Side-chain changes in a nanobody designed against a bacterial DUF1971 domain-containing protein

The surface that the nanobody covered on its target, a bacterial DUF1971 domain-containing protein, consisted of β-strands, neighboring loops and a short helical stretch. It mixed nonpolar side chains with charged ones, including several arginines.

Target sequence: MQHGTLPEGLEFQRATDEFTATSVPEGLRRAHRVAPGVWGLLKLHAGTLRFVWEDDPDAPVELAAGDSVVIEPDRRHHVEPGDDARFQIEFHR

Starting nanobody sequence: EVQLVESGGGLVQPGRSLTLSCAASGFTFSGAEMGWYRQAPGKQRELVAAIDDGLASSIDSVRGRFTISRDNAKNSIYLQMNSLRPEDTALYYCARSESLNYYGGDFKYWGQGTQVTVSS

Predicted complex (target, then binder):
């Protein structure tokens, strides 16, 4: 299931390597944001992951393997990967 | 005044490696998004890789071969280029975004570039 929708007309720009719970950058565990005009797409390849909008902490997005979440420009968030999580982030603009 | 000084370019055979370095000055380096661009003859400048405070990404044609990294203590970024191909031949530029604690900002400050030539 994809949580959120990428606007039409965006082009893929680049992607991270795949992260695990131990390799995820510390910045993604804290409030992080993408620049205005840039959209992220977090793809969970395995395990579970909780994605949290800092402005809506009572409504976390719970991901299972195969799910994804759209990261809105300039909106602060962080990730809470489960122990078995494997995931990657794409950047579109 | 922002200054970005690239080094490490050269002539290498296909399949070999190079490490590019960029020394930055004239701004607060921590928190600035940095990137590497390249421009081949007759082509437009293209982003190769970008990094903020630990989140690195790269374009598909180099992912798995090129790795961007940063050292905030030395005000520097690096591009490790492995398995070089003739199509990687280009002038490589260090760049800085104006964005602080954002990813994907507009890059507005540029170095002079360092030439990488991959040929037998």
């Amino acid at each position: 299931m994809q949580h959120g929708t990428l606007p039409e007309g965006l082009e893929f720009q680049r992607a991270t390597d795949e992260f695990t719970a131990t390799s995820v950058p510390e910045g993604l565990r804290r409030a992080h944001r993408v620049a205005p005009g840039v959209w992220g797409l977090l793809k969970l390849h395995a395990g579970t992951l909780r994605f949290v909008w800092e402005d809506d902490p009572d409504a976390p997005v719970e991901l299972a393997a195969g799910d994804s979440v759209v990261i809105e420009p300039d909106r602060r968030h962080h990730v809470e990967p489960g122990d078995d999580a494997r995931f990657q982030i794409e950047f579109h603009r | 005044e922002v200054q970005l000084v690239e080094s490490g370019g050269g002539l290498v055979q296909p399949g070999r490696s190079l490490t590019l370095s960029c020394a930055a000055s004239g701004f607060t380096f921590s928190g600035a998004e940095m990137g590497w661009y390249r421009q081949a003859p007759g082509k437009q400048r293209e982003l190769v890789a970008a990094i903020d405070d630990g989140l690195a990404s790269s374009i598909d044609s180099v992912r798995g071969r090129f790795t961007i990294s940063r050292d905030n203590a030395k005000n520097s970024i690096y591009l490790q280029m492995n398995s070089l191909r003739p199509e990687d031949t280009a002038l490589y530029y260090c760049a800085r975004s104006e964005s602080l604690n954002y990813y994907g900002g507009d890059f507005k400050y540029w170095g002079q570039g360092t030439q990488v030539t991959v040929s037998s």

All structures and effects described here were computed, not measured, and real binding may differ. Residues are numbered sequentially along each chain, without an antibody numbering scheme. Each design was made from the best one so far, called the reference, and compared with it. The starting nanobody was the first reference.

Binding after changing Gly104 to Asp in CDR3 was predicted to be weaker. The glycine backbone had hydrogen-bonded to target Arg93, and the variant could not be placed with confidence. Although an acid might be expected to suit a nearby arginine, this position may leave little room for a side chain.

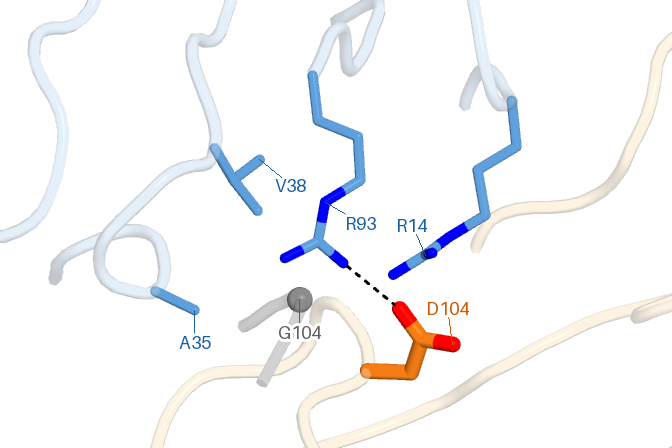
Gly104 to Asp, with the old residue in gray, the new in orange, and target Arg14, Ala35, Val38 and Arg93 in blue. Each close-up shows one of several predicted models, with close polar atoms joined by dashes; some don't hold up in repeat predictions, and the text doesn't count them.

For Tyr102 to Glu in CDR3, the prediction was essentially unchanged binding. The tyrosine had lain along the target loop from Arg33 to Pro36, hydrogen-bonding to target Arg33 and Asp74. Glutamate formed a salt bridge with that arginine but covered less of the loop and approached the like-charged aspartate, so gains and losses may have canceled. Tyrosine was retained.

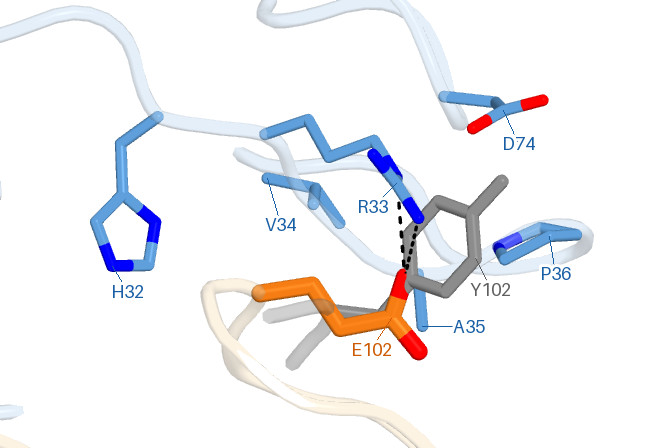
Tyr102 to Glu beside target residues His32 through Pro36 and Asp74.

Modeling Tyr103 to Phe in CDR3 suggested similar binding to the target. Removing the hydroxyl cost a hydrogen bond to target Arg14, but the ring still rested against target Arg14 and Phe91, and the backbone remained hydrogen-bonded to that of target Arg33 and Ala35. The hydroxyl therefore appeared dispensable. The reference stayed as it was.

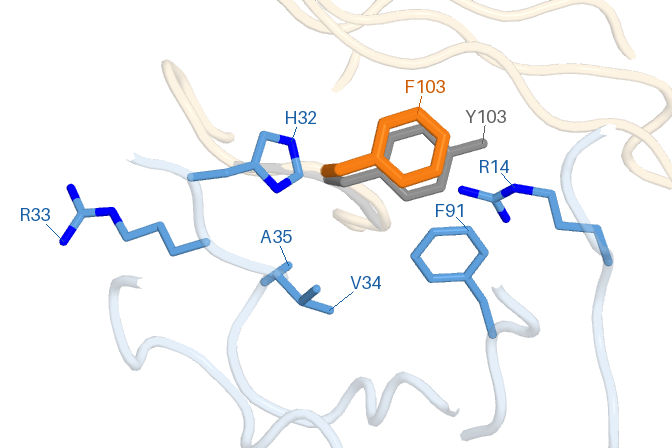
Tyr103 to Phe with target Arg14, Arg33, Ala35 and Phe91.

Introduced into CDR2, Ser57 to Arg was a predicted setback for binding. Serine had hydrogen-bonded to target Arg14 while nestling against target Ala15, Thr16 and Phe91. No reliable arrangement emerged with arginine, which was plausibly too long for this space and may have been repelled by the target's own arginine.

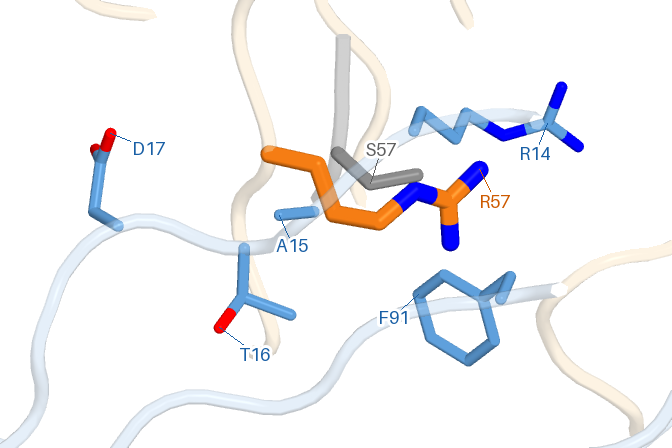
Ser57 to Arg with target residues Arg14 through Asp17 and Phe91.

Ser58 to Tyr, when placed in CDR2 of the reference, seemed highly favorable to predicted binding. Both residues made the same main-chain hydrogen bond with target Ala15, so the contacts did not explain the gain. Tyrosine's preference for extended conformations may have steadied this pairing with the target strand. The design became the reference.

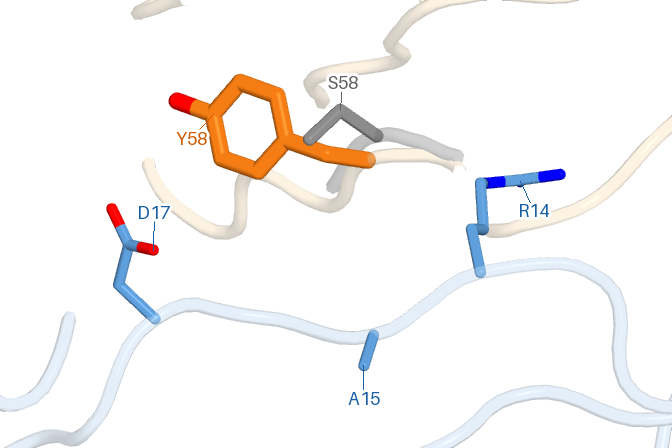
Ser58 to Tyr with target Arg14, Ala15 and Asp17.

The variant combining Asp52 to Ser in CDR2 with Tyr102 to Trp and Gly105 to Ile in CDR3 was predicted to bind the target worse. Position 52 lost its hydrogen bond to target His32, tryptophan only grazed the loop that tyrosine had covered, and binder Tyr103 lost its backbone bond to target Arg33. New packing of the isoleucine against target Arg93 apparently did not compensate, although no change was tested separately.

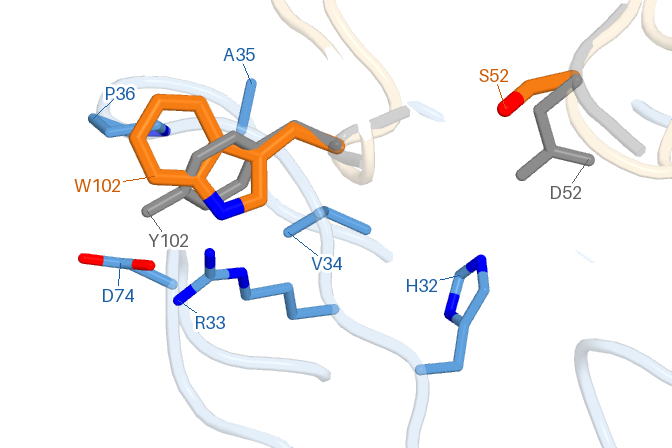
Tyr102 to Trp and Asp52 to Ser with target residues His32 through Pro36 and Asp74.

Computed binding after changing Ala56 to Ile, Ser57 to Ile and Tyr58 to Ile was far weaker. This CDR2 segment had run alongside target Arg14 through Asp17, and the variant had no dependable placement. Crowding by branched side chains, loss of the serine's hydrogen bond to target Arg14 and removal of the favorable tyrosine could each have contributed.

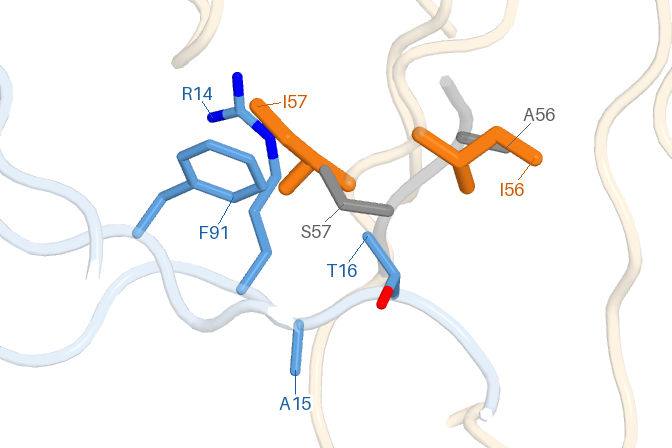
Ser57 to Ile and Ala56 to Ile, overlaid on the reference pose, with target Arg14, Ala15, Thr16 and Phe91.

For Ala56 to Gly in CDR2, predicted binding was about level with the reference. Either residue only brushed target Thr16 and Asp17, suggesting that the methyl group contributed little. Neighboring binder Leu55 gained a contact with target Pro25, but the change was not carried forward.

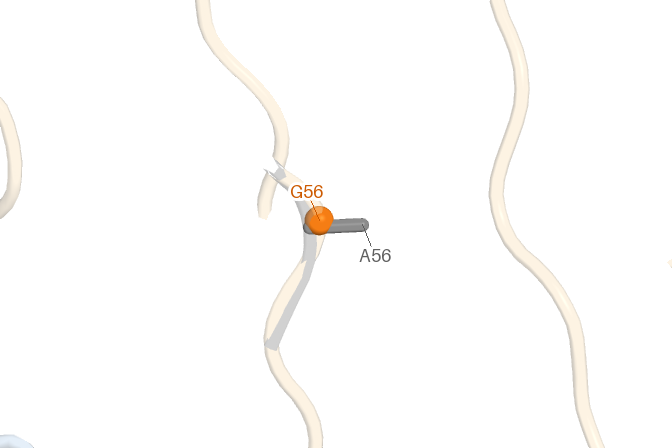
Ala56 to Gly, with no target residue near enough to be drawn.

Modeling Leu55 to Tyr in CDR2 together with Tyr102 to Glu and Asp106 to Gln in CDR3 suggested much poorer binding. Leucine had sat against target Thr16, Leu28 and Phe91, and aspartate had formed a salt bridge with target Arg93; the variant's contacts were uncertain. Because the glutamate alone had been neutral earlier, the larger ring or the lost charge was the likelier cause.

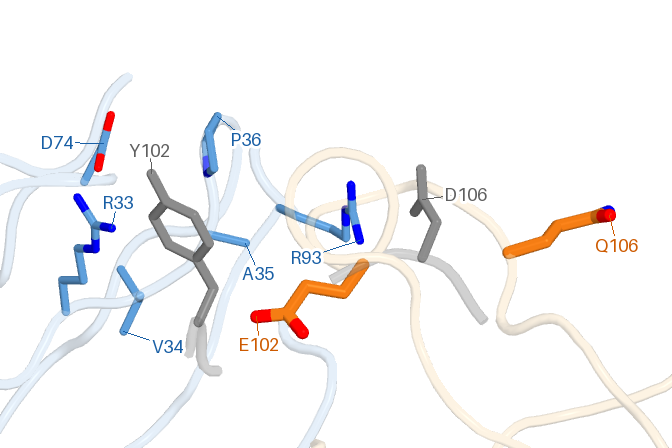
Tyr102 to Glu and Asp106 to Gln, overlaid on the reference pose, with target Arg33 through Pro36, Asp74 and Arg93.

Introduced alone, Leu55 to Trp was a severe setback for predicted binding. The nanobody could no longer be positioned reliably. Since tryptophan is also hydrophobic, the result suggested that the patch around target Leu28 and Phe91 had room for leucine but not for a large aromatic ring, consistent with the preceding design.

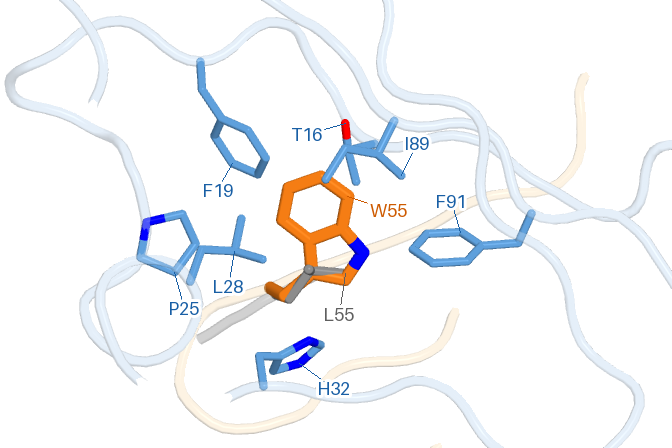
Leu55 to Trp, overlaid on the reference pose, with target Thr16, Phe19, Pro25, Leu28 and Phe91.

The variant carrying Ser57 to Asp, Tyr102 to Trp and Tyr103 to Arg was expected to bind far worse. No trustworthy complex was obtained. In the reference, binder Ser57 and Tyr103 both lay against target Phe91, so placing charges beside that nonpolar ring may have been costly. The effect of the tryptophan could not be separated from theirs.

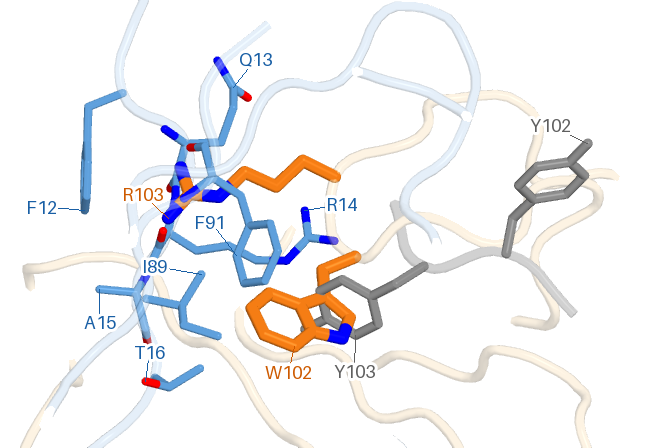
Tyr102 to Trp and Tyr103 to Arg, overlaid on the reference pose, with target Phe12 through Thr16, Ile89 and Phe91.

Binding after changing Ile59 to Arg in CDR2 was predicted to be weaker. Both side chains made only glancing contact with target Gln13 and Arg14, which left the loss unexplained. Added positive charge near the target arginine was one possible cause.

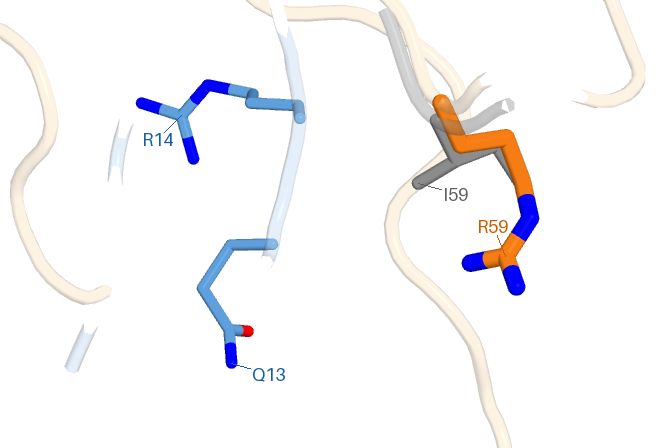
Ile59 to Arg with target Gln13 and Arg14.

For Gly54 to Phe in CDR2, combined with Ser99 to Glu and Tyr102 to Arg in CDR3, the prediction was greatly improved binding. Where glycine had scarcely reached target Pro25, phenylalanine spread over target Pro25, Gly27, Leu28 and His32. Position 99, previously without a steady partner, lightly touched target Ala35 and Pro36. The arginine traded tyrosine's hydrogen bonds for a salt bridge with target Asp74, despite lying near the like-charged target Arg33. The gain belonged to the combination, which became the reference.

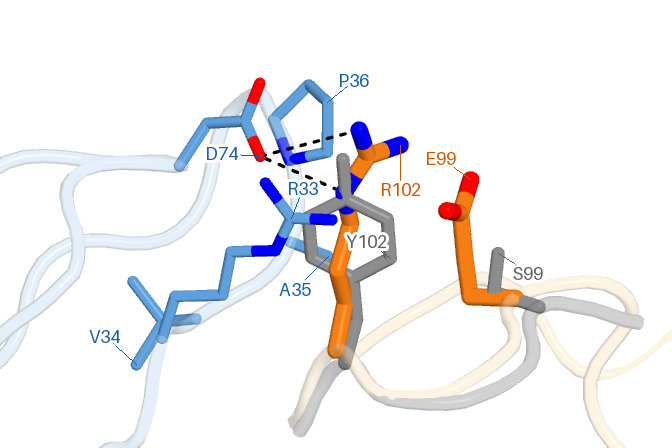
Tyr102 to Arg and Ser99 to Glu with target Arg33 through Pro36 and Asp74.

Modeling Arg102 to Phe pointed to much poorer binding. The ring still lay against target Arg33, Ala35, Pro36 and Asp74, but the salt bridge was gone. Packing alone thus seemed insufficient at a position where tyrosine, glutamate and arginine had each found a polar partner.

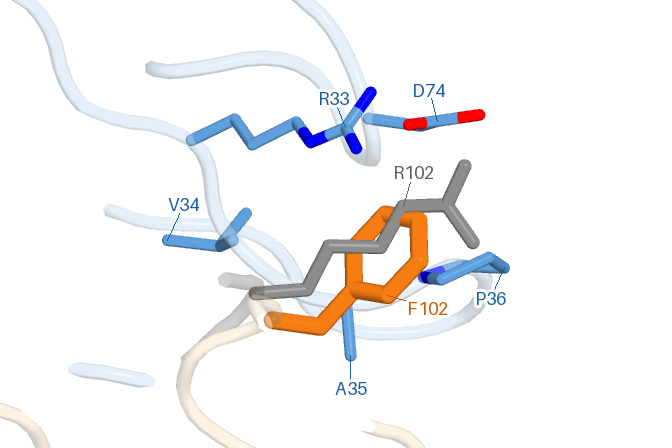
Arg102 to Phe with target Arg33 through Pro36 and Asp74.

Introduced into this binder, Tyr103 to Leu was a neutral change for predicted binding. Leucine lost the ring's contact with target His32 but preserved the packing with target Phe91 and the backbone bonds to target Arg33 and Ala35. Binder Ala50 also came into contact with target Arg14. An aromatic ring appeared unnecessary here, though the reference was left unchanged.

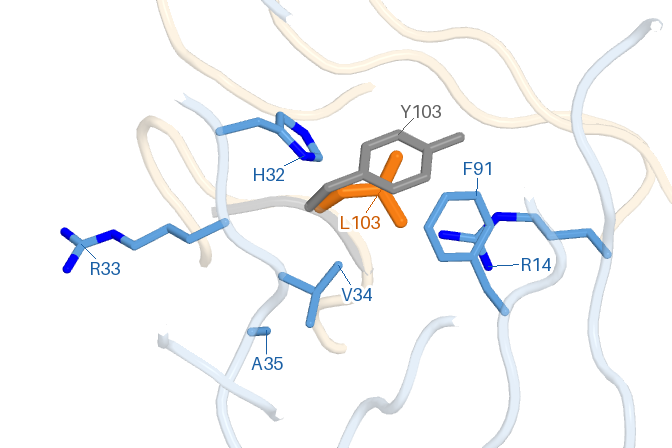
Tyr103 to Leu with target Arg14, His32 through Ala35, and Phe91.

Gly104 to Lys, when placed in the reference, seemed strongly unfavorable to modeled binding. Glycine had offered its backbone to target Arg93, whereas the lysine variant had no well-defined position on the target. Charge repulsion may have contributed, but the losses with both an acid and a base pointed to a need for glycine's small size or backbone flexibility.

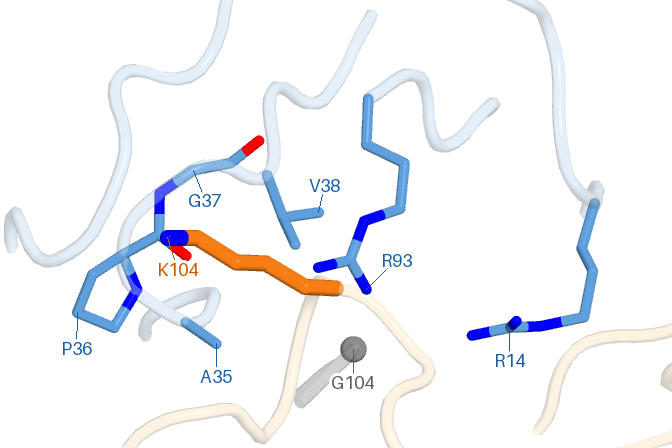
Gly104 to Lys, overlaid on the reference pose, with target Arg14, Ala35 through Val38, and Arg93.

The Phe54 to Leu variant was predicted to bind the target far worse. Leucine still met target Gly27 and His32 but no longer packed against target Pro25 or Leu28, and binder Leu55 exchanged its contact with target Thr16 for one with target His32. The broad ring apparently covered this helical patch better, which supported a role for it in the earlier combined gain.

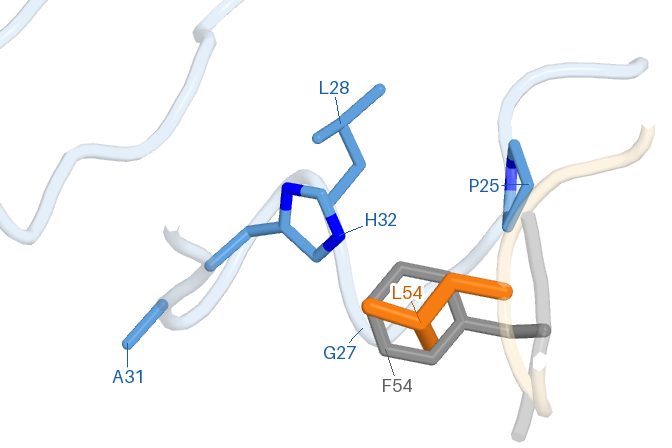
Phe54 to Leu with target Pro25, Gly27, Leu28, Ala31 and His32.

Binding after changing Tyr103 to Met was predicted to be stronger. Methionine kept the backbone bonds to target Arg33 and Ala35 and the packing with target Phe91, while the contact with target His32 was lost, as was that between binder Ser57 and target Thr16. Leucine had the same partners without a gain, so the contacts did not account for the result; the flexible, unbranched chain may simply have fitted better. The design became the reference.

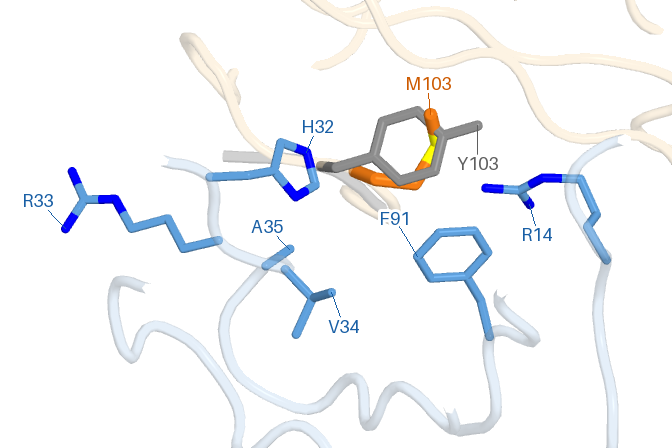
Tyr103 to Met with target Arg14, His32 through Ala35, and Phe91.

This last design was the best overall, with a confidently modeled interface and far better predicted binding than the starting nanobody. It carried Gly54 to Phe, Ser58 to Tyr, Ser99 to Glu, Tyr102 to Arg and Tyr103 to Met.

Final nanobody sequence: EVQLVESGGGLVQPGRSLTLSCAASGFTFSGAEMGWYRQAPGKQRELVAAIDDFLASYIDSVRGRFTISRDNAKNSIYLQMNSLRPEDTALYYCARSEELNRMGGDFKYWGQGTQVTVSS

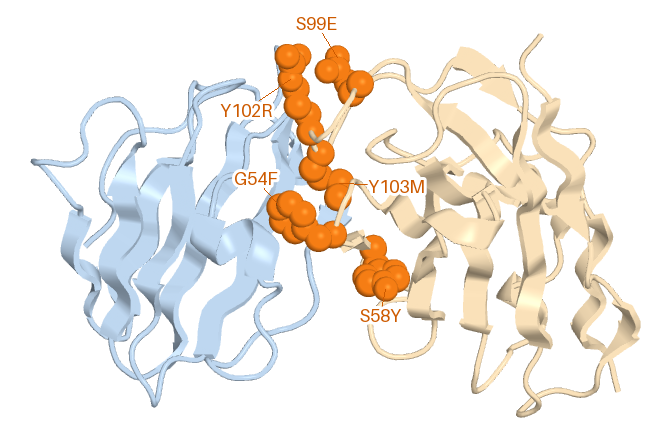
The final complex, with the target in pale blue, the nanobody in pale orange and side chains that differ from the start as orange spheres.

Taken together, the predictions favored a binder that paired its backbone with the target's, through position 58 at target Ala15 and position 103 at target Arg33 and Ala35. In CDR2, they preferred a broad aromatic ring at 54 over the target's helical patch, leucine at 55, a small hydrogen-bonding serine at 57 and tyrosine at 58. In CDR3, they preferred a side chain capable of polar bonding at 102, with arginine facing target Asp74 in the best design, an uncharged, hydrophobic residue at 103, where methionine did best, and glycine at 104. The best design also kept binder Asp52 and Asp106 opposite target His32 and Arg93, respectively, although neither these nor binder Glu99 were tested alone. The predictions disfavored large rings at 55, bulk or charge at 57, arginine at 59, leucine in place of the ring at 54, a purely nonpolar ring at 102 and either charge at 104.